# Side-chain swaps in a nanobody against a ribbon-helix-helix protein

The target is a ribbon-helix-helix domain-containing protein from Alphaproteobacteria.

Target sequence: MTRPTPIPDAGEANGAQAMRKRSVVIAGHRTSVSLETAFWAGLKEIAEQRGLSVNRLVETIDAARGTNLSSAIRVFVLQCYKGETAKN

Starting nanobody, numbered sequentially along the chain: DVQLVESGGGLVQPGGSLRLSCAASGRTDSIAAIGWFRQAPGKAREFVVAIFSDGITLDAVSLEGRFTISRDNAKNTVYLQINSLRPEDTAVYYCASLSKDSEDDSDGDDLFDYWGQGTLVTVSS

Computed backbone of the complex, before any changes:
Amino acid sequence: MTRPTPIPDAGEANGAQAMRKRSVVIAGHRTSVSLETAFWAGLKEIAEQRGLSVNRLVETIDAARGTNLSSAIRVFVLQCYKGETAKN
Amino acid sequence: DVQLVESGGGLVQPGGSLRLSCAASGRTDSIAAIGWFRQAPGKAREFVVAIFSDGITLDAVSLEGRFTISRDNAKNTVYLQINSLRPEDTAVYYCASLSKDSEDDSDGDDLFDYWGQGTLVTVSS
């Protein structure tokens, strides 16, 4: 009887839904943030378009948040992409 | 180097509205975002709202949408519209800018690089 091997990420280990944990520094404190790869990619694009590092953008989002940081980031990314089609 | 000058503060009644202005000058093409902060007596400085150079805004969730930021690029001026004013909104309101390509801050320094002198809003009850 063989013990099941842990299944590696199926076919799309780095796909859009794969969770990634990264460190960011906020007010001198290292904070761990977990987001789906698609959100990290979106956050990177948004930051580059505005001349900011991802860390600086996350610090700004943290200043505004009323929810946990991962949720605030996801909402911000969504707003940016919606805003690009609807904003003046 | 960026200079920011706030104006429009004053005494208002509860339920009223007020529009603050922040005039930016200097190297305005280096600005990634302009934000508004406030500091009530005896309290820590609090984020209110910011607008990025592309027009996307970021509102403090705790303020429930009563604060609206807008921008007039031709005048290098950012506005803060404050509606349904409450006595709890009494504070000095500061305009601040976040510079493009600034280095990450690991020491706890202020996120926003340049600050105005502030404008006082008093909501009397």

All structures and changes in binding described here come from computation, not from measurement.

## Step 1

The starting nanobody, the first baseline, receives I56V and D59G in CDR2. Ile56 rests against the target's Cys80 and Gly83, while Asp59 only grazes Ala64.

The pair is predicted to be deleterious and is dropped. Gly59 still grazes Ala64, but Val56 makes only faint contact with the target's Arg50, Phe76 and Cys80. Valine may be too short to fill this site, though glycine could also loosen the backbone.

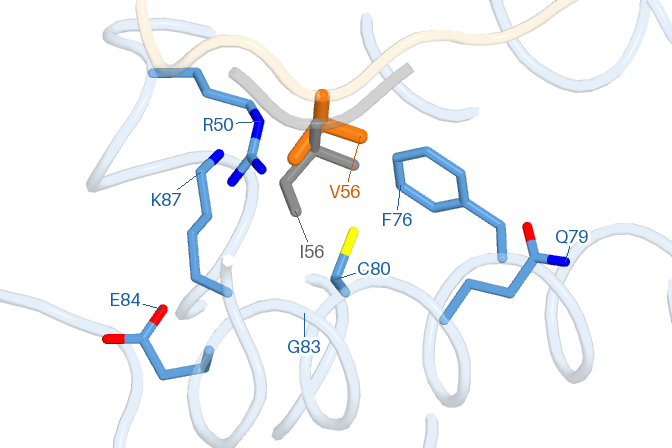
I56V near the target's Arg50, Phe76 and Cys80, with the old side chain gray, the new one orange and target residues blue. Each close-up shows one of several predicted models, with close polar atoms joined by dashes; the text counts only contacts that most of the models share.

## Step 2

F52T in CDR2 is combined with D107S in CDR3. The binder's Phe52 lies against the target's Arg50, Leu52, Leu57 and Phe76, whereas Asp107 just brushes Gly28.

This variant is a far poorer predicted binder, with no reliable docked structure. The likelier cause is F52T, since a small, polar threonine cannot cover a largely hydrophobic patch as a phenyl ring does.

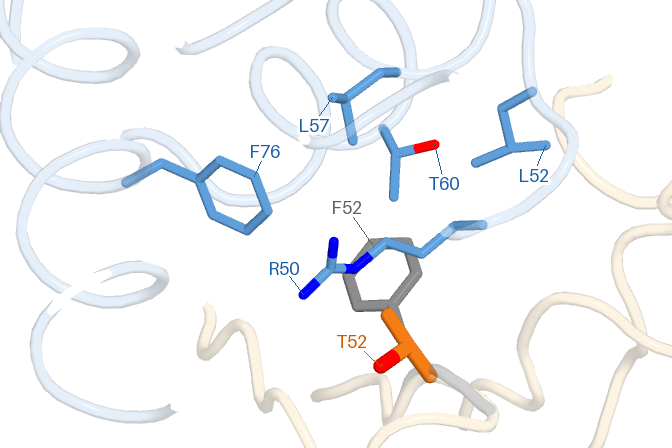
F52T, overlaid on the baseline pose, with the target's Arg50, Leu52, Leu57 and Phe76.

## Step 3

Three swaps are made together: I56F, D101N and D107S. Ile56 touches the target's Cys80 and Gly83, Asp101 in CDR3 shares a backbone hydrogen bond with Gly51, and Asp107 is marginally in reach of Gly28.

The combination is predicted to be beneficial and becomes the baseline. Phe56 spreads over the target's Arg50, Phe76, Gln79 and Cys80, while the binder's Phe52 gives up its contact with Phe76. Asn101 keeps the backbone bond, and Ser107 has no lasting partner. The broader aromatic packing is a plausible source of the gain, although removing two negative charges may contribute.

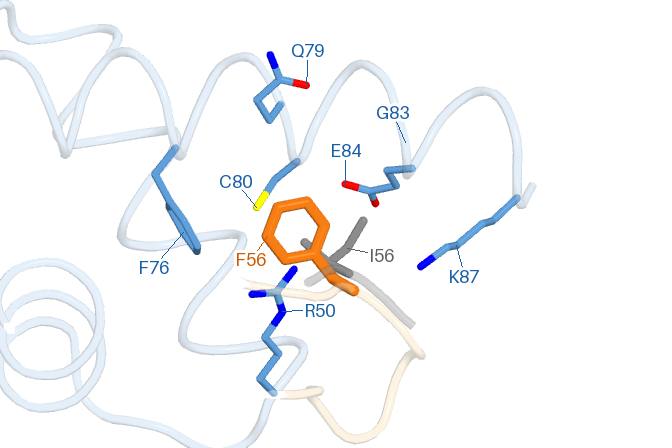
I56F among the target's Arg50, Phe76, Gln79 and Cys80.

## Step 4

L98R, N101G and E103D all fall in CDR3. Leu98 sits against the target's Leu52, Asn101 bonds to the Gly51 backbone, and Glu103 has a backbone-mediated hydrogen bond with Arg56.

The predicted effect is strongly deleterious, and the complex cannot be modelled with confidence. Arg98 would bring a long, positive side chain close to the target's Arg56, and Gly101 could make the loop too flexible. Either might account for the loss.

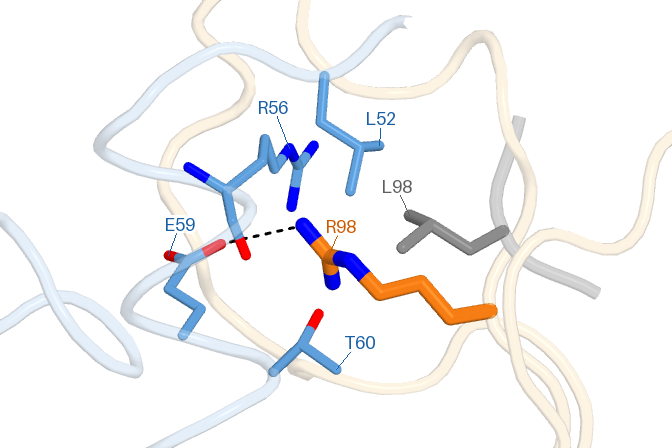
L98R beside the target's Leu52, Arg56, Glu59 and Thr60.

## Step 5

L98F and D105F put two aromatic rings into CDR3. In the baseline, Leu98 contacts the target's Leu52 and Asp105 contacts Val25.

A much poorer predicted binder results, without a dependable pose. Both old residues have hydrophobic neighbours, but that does not guarantee room for a rigid ring. Crowding at either position is a possible explanation.

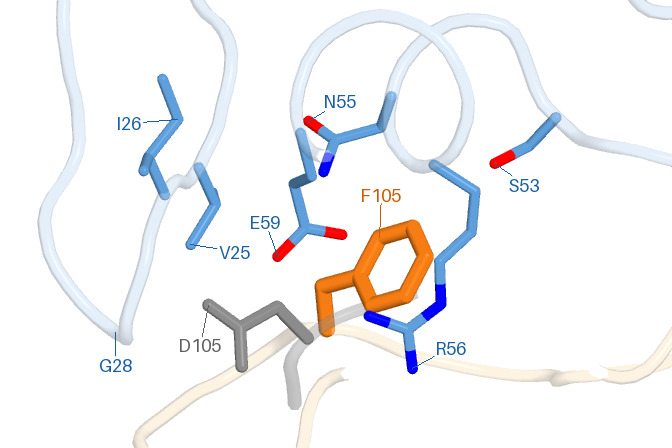
D105F, superimposed on the baseline pose, near the target's Val25, Ile26 and Gly28.

## Step 6

D54T is paired with L98W. Asp54 in CDR2 forms a salt bridge with the target's Arg50, and Leu98 leans on the target's Leu52.

Together they are predicted to be highly deleterious, and no trustworthy binding mode emerges. Threonine lacks the charge for a salt bridge, while tryptophan is much bulkier than leucine. The two possible costs cannot be separated.

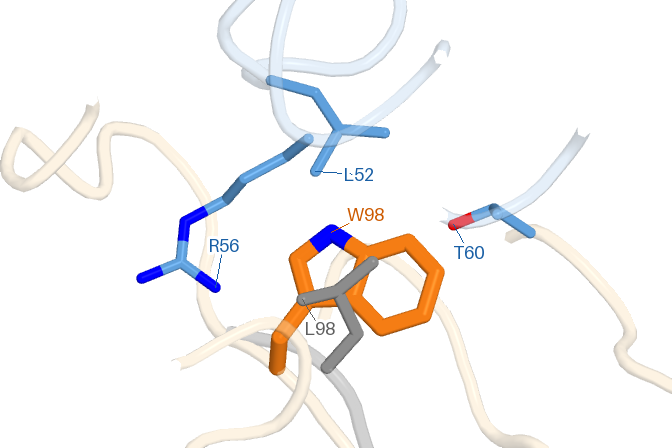
L98W next to the target's Leu52, Arg56 and Thr60.

## Step 7

The swaps are A32S, F56L and L98M. Ala32 in CDR1 and Leu98 both meet the target's Leu52, and Phe56 covers Arg50, Phe76, Gln79 and Cys80.

The variant is a far poorer predicted binder. Ser32 and Met98 retain the target's Leu52, and Met98 adds Thr60, but Leu56 no longer reaches Gln79. The binder's Leu58 gains Ile61, and Asp109 replaces Ser102 and Glu103 in hydrogen bonding to the target's Arg56. Losing the ring at binder position 56 and placing a hydroxyl against a leucine may both hurt, though the modest contact changes do not fully explain so large a drop.

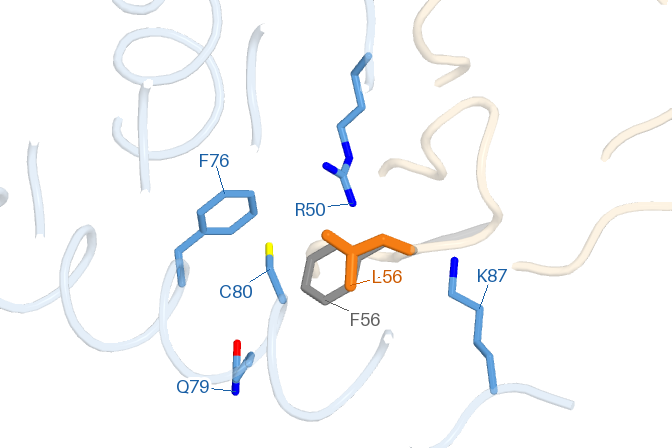
F56L facing the target's Arg50, Phe76, Gln79 and Cys80.

## Step 8

N101V and L111P alter CDR3. Asn101 holds the backbone bond to the target's Gly51, and Leu111 lies across Glu59 and Thr60.

These swaps are predicted to be deleterious. Val101 preserves the bond and adds contact with the target's Leu52. Pro111 keeps Glu59 but loses Thr60. The target's Arg56 trades its bonds with Ser102 and Glu103 for a hydrogen bond to the Pro111 backbone and a salt bridge with Asp113. Reduced coverage of the target helix, or proline's constraint on the loop, may outweigh the new contacts.

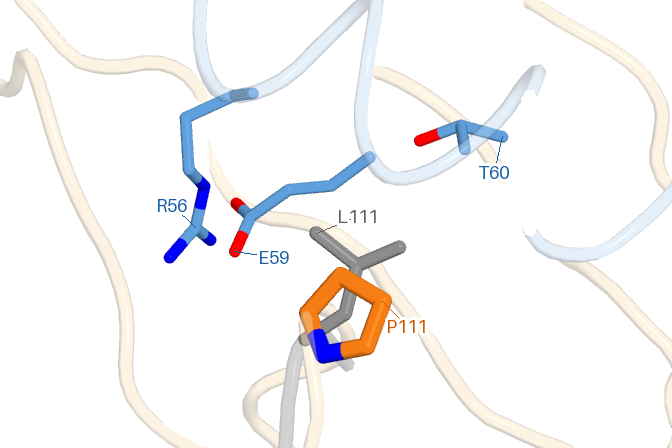
L111P alongside the target's Arg56, Glu59 and Thr60.

## Step 9

F52W, L58G and D105G are introduced together. The binder's Phe52 touches the target's Arg50, Leu52 and Leu57. Leu58 in CDR2 touches Thr60, Ala64 and Phe76, and Asp105 touches Val25.

The outcome is a much poorer predicted binder whose placement is uncertain. Gly58 removes a side chain from the hydrophobic centre of the interface, Trp52 adds bulk nearby, and Gly105 may relax CDR3. No single swap can be blamed.

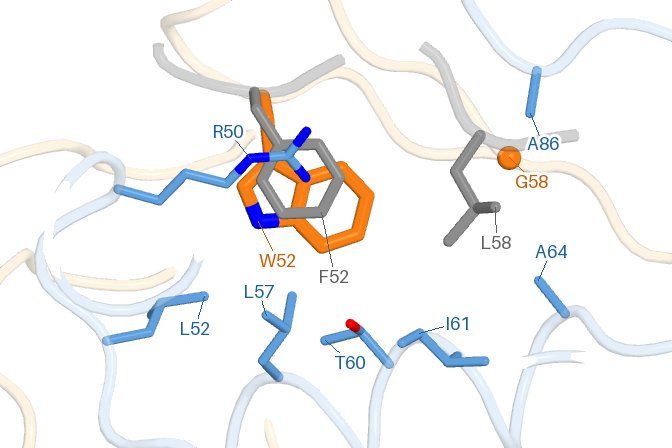
F52W and L58G with the target's Leu52, Leu57, Thr60 and Ala64.

## Step 10

Here F52W accompanies D54E and D104Y. Phe52 occupies the patch around the target's Leu52 and Leu57, and Asp54 pairs with Arg50. Asp104 in CDR3 hydrogen bonds to Ser53 and contacts Asn55.

The set is predicted to be strongly deleterious, again without a credible pose. Glu54 conserves the charge but carries it farther from the backbone. All three side chains grow, so the variant may no longer fit closely against the target.

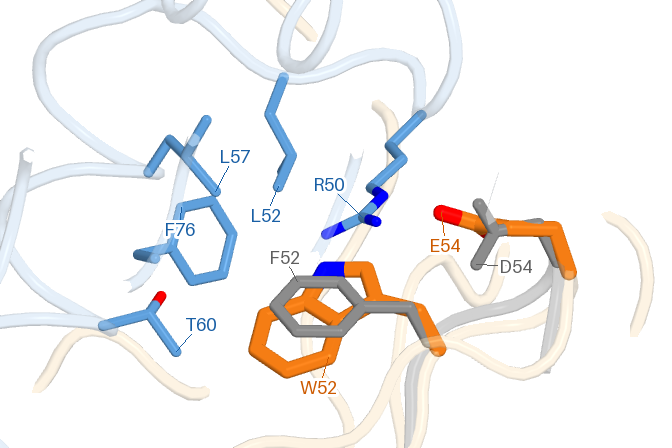
F52W and D54E, placed on the baseline pose, by the target's Arg50, Leu52 and Leu57.

## Step 11

F52W is now joined by F56I and N101D, which restore two starting residues. Phe52 contacts the target's Arg50, Leu52 and Leu57; Phe56 contacts Arg50, Phe76, Gln79 and Cys80; and Asn101 bonds to Gly51.

This too is a far poorer predicted binder. Trp52 extends to Thr60 and Phe76, but Ile56 only skims Arg50, Cys80 and Gly83. Asp101 keeps the backbone bond, and the target's Arg56 exchanges Glu103 for Leu111 and Asp113. The reversions probably explain part of the loss. Because the starting design trails the baseline by less, tryptophan seems to carry its own cost despite touching more residues.

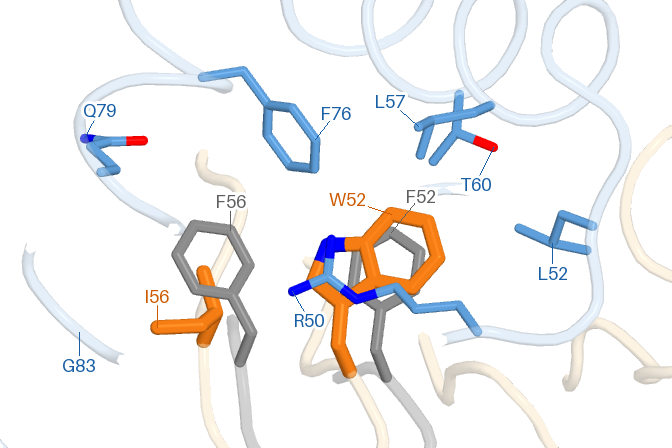
F52W and F56I near the target's Arg50, Leu52, Phe76 and Gln79.

## Step 12

The next variant carries F52D, S99H and L111E. Phe52 nestles against the target's Arg50, Leu52 and Leu57, Ser99 in CDR3 lightly touches Leu52, and Leu111 covers Glu59 and Thr60.

The swaps are predicted to be severely deleterious, leaving no convincing complex. Asp52 would bury a charge against leucines, and Glu111 would face the like-charged Glu59 of the target. Both are probably unfavorable, while the role of His99 is unclear.

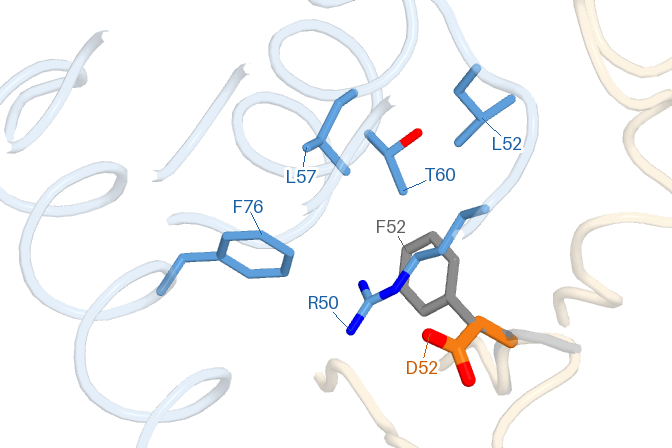
F52D, overlaid on the baseline pose, amid the target's Arg50, Leu52 and Leu57.

## Step 13

L98Q and S99I change adjacent CDR3 residues. Leu98 rests on the target's Leu52, which Ser99 only brushes.

The result is a better predicted binder and is carried forward as the baseline. Gln98 keeps the contact with the target's Leu52 and adds a hydrogen bond to Thr60, while Ile99 grazes Gly51, Leu52 and Arg56. The target's Arg56 loses its bond with Glu103 but gains one to the Leu111 backbone and a salt bridge with Asp113.

Glutamine plausibly suits this boundary between nonpolar and polar surface, offering methylene groups to the leucine and an amide to the threonine. Ile99 may also help by shaping the loop. The new Arg56 interactions are unlikely to be the whole explanation, since they also appear in the poorer variants of steps 8 and 11.

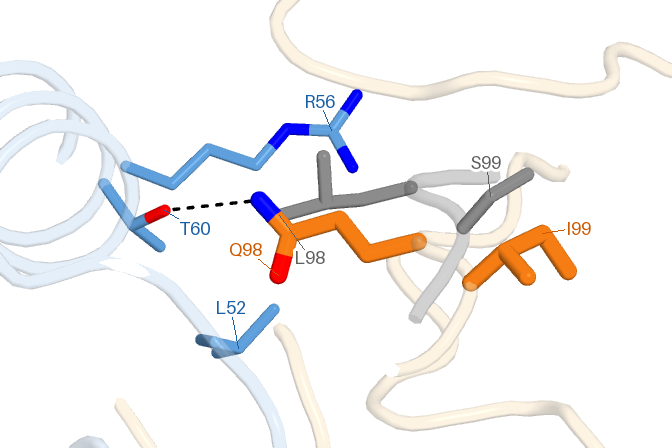
L98Q and S99I beside the target's Leu52, Arg56 and Thr60.

## Step 14

I34T in CDR1 is tested with S102L and D109P in CDR3. Ile34 and Asp109 have no persistent target contacts, and Ser102 now only grazes the target's Arg56.

The combination is predicted to be neutral, so the baseline stands. Thr34 stays off the interface, Leu102 settles against the target's Gly51 and Leu52, and Pro109 brushes Ala27. Ser106 gains contact with Val25 and a hydrogen bond to Glu59, and Asp54 adds packing against Arg50, but Leu111 loses its bond to Arg56. The gains and losses may simply cancel.

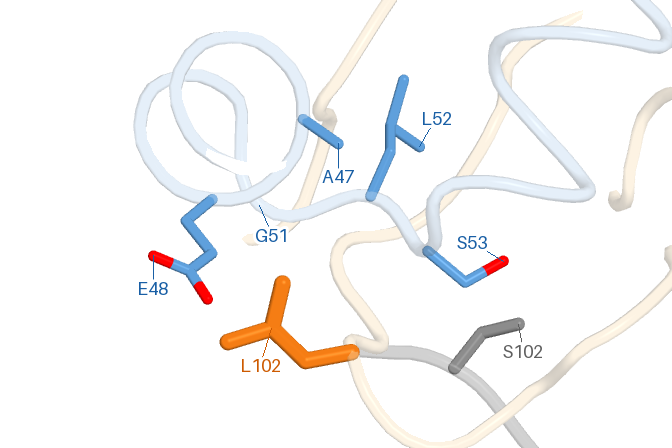
S102L near the target's Gly51, Leu52 and Ser53, with the baseline binder laid onto the new pose.

## Step 15

D29S in CDR1 is combined with E103D in CDR3. Neither Asp29 nor Glu103 consistently touches the target in the current baseline.

The swaps are predicted to be neutral and are not kept. Neither replacement makes a stable contact, as expected for polar residues that probably face solvent. This also hints that E103D was not the main problem in step 4, although the baseline differed there.

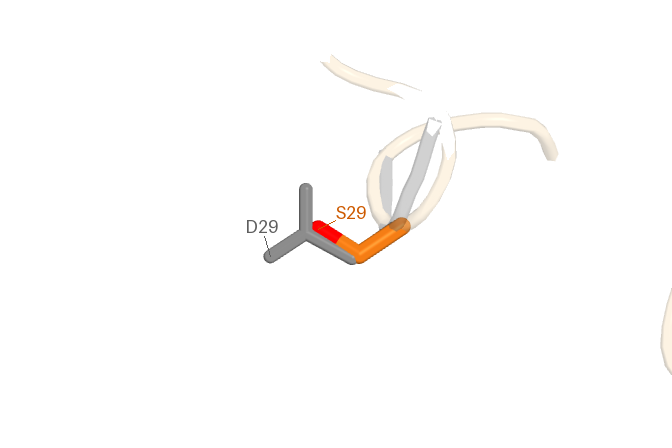
D29S, with no target residue close enough to be drawn.

## Step 16

L58Y and K100V are made together. Leu58 lies against the target's Thr60 and Ala64, and Lys100 in CDR3 against Gly51.

The variant is a poorer predicted binder and is set aside. Tyr58 adds Ile61 and Phe76 to its neighbours, Val100 retains Gly51, and the framework's Phe47 gains Thr60. These contacts do not explain the decline. Tyrosine may fit awkwardly, or the lysine's charge may matter in this acidic loop.

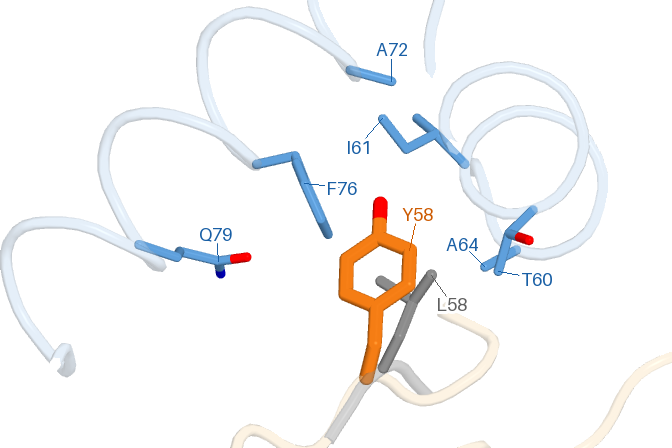
L58Y against the target's Thr60, Ile61, Ala64 and Phe76.

## Step 17

F52Y, D59L and D104W are applied to the baseline. Phe52 meets the target's Arg50, Leu52 and Leu57, while Asp59 and Asp104 have only glancing contact with Ala64 and Ser53, respectively.

The predicted effect is strongly deleterious, and no well-defined pose is found. Tyr52 may push a hydroxyl into a nonpolar site, but replacing two aspartates with large hydrophobic residues could also disturb the loops.

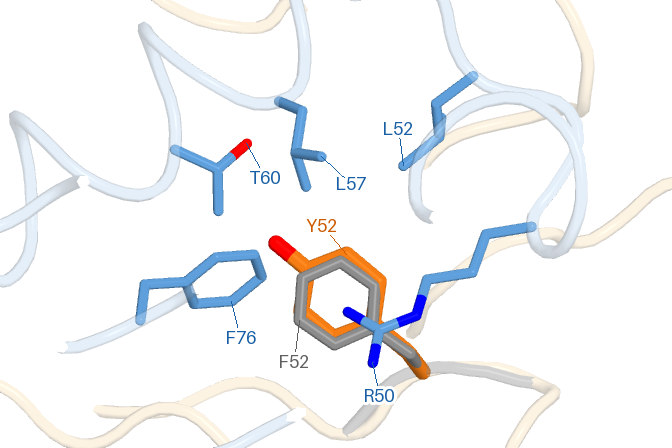
F52Y, superimposed on the baseline pose, with the target's Arg50, Leu52, Leu57 and Phe76.

## What the predictions favor

The best design comes from step 13 and carries I56F, L98Q, S99I, D101N and D107S. It is a far better predicted binder than the starting nanobody, and its interface is modelled with confidence.

Final sequence: DVQLVESGGGLVQPGGSLRLSCAASGRTDSIAAIGWFRQAPGKAREFVVAIFSDGFTLDAVSLEGRFTISRDNAKNTVYLQINSLRPEDTAVYYCASQIKNSEDDSSGDDLFDYWGQGTLVTVSS

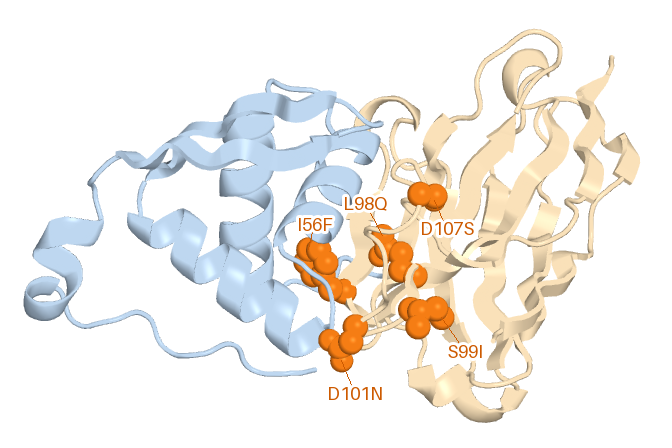
The final complex, with the target pale blue, the binder pale orange and side chains that differ from the start as orange spheres.

The predictions favor a close-fitting hydrophobic centre. The binder's Phe52 covers the target's Arg50, Leu52 and Leu57, while Phe56 spans Arg50, Phe76, Gln79, Cys80 and Glu84. Leu58 and the framework's Phe47 and Val61 cover the surface from Thr60 to Gly66. Small Ala32 adjoins the target's Leu52, and Leu111 lies over Glu59 and Thr60.

Around this centre, the favored design supplies matched polar partners: acidic Asp54 and Asp113 for the target's Arg50 and Arg56, and the Gln98 amide for Thr60. Backbone hydrogen bonds link Val61 to the target's Ala64, Asn101 to Gly51, and Asp110 and Leu111 to Arg56.

Since swaps were always made in groups, the cautions are inferences. The predictions argue against replacing the binder's Phe52, even with another aromatic, and against smaller aliphatic residues at position 56. They also disfavor rings or arginine at 98, and moving away from Asp54, Leu58 or Leu111. Throughout, suitable size and polarity appear to matter more than simply touching more of the target.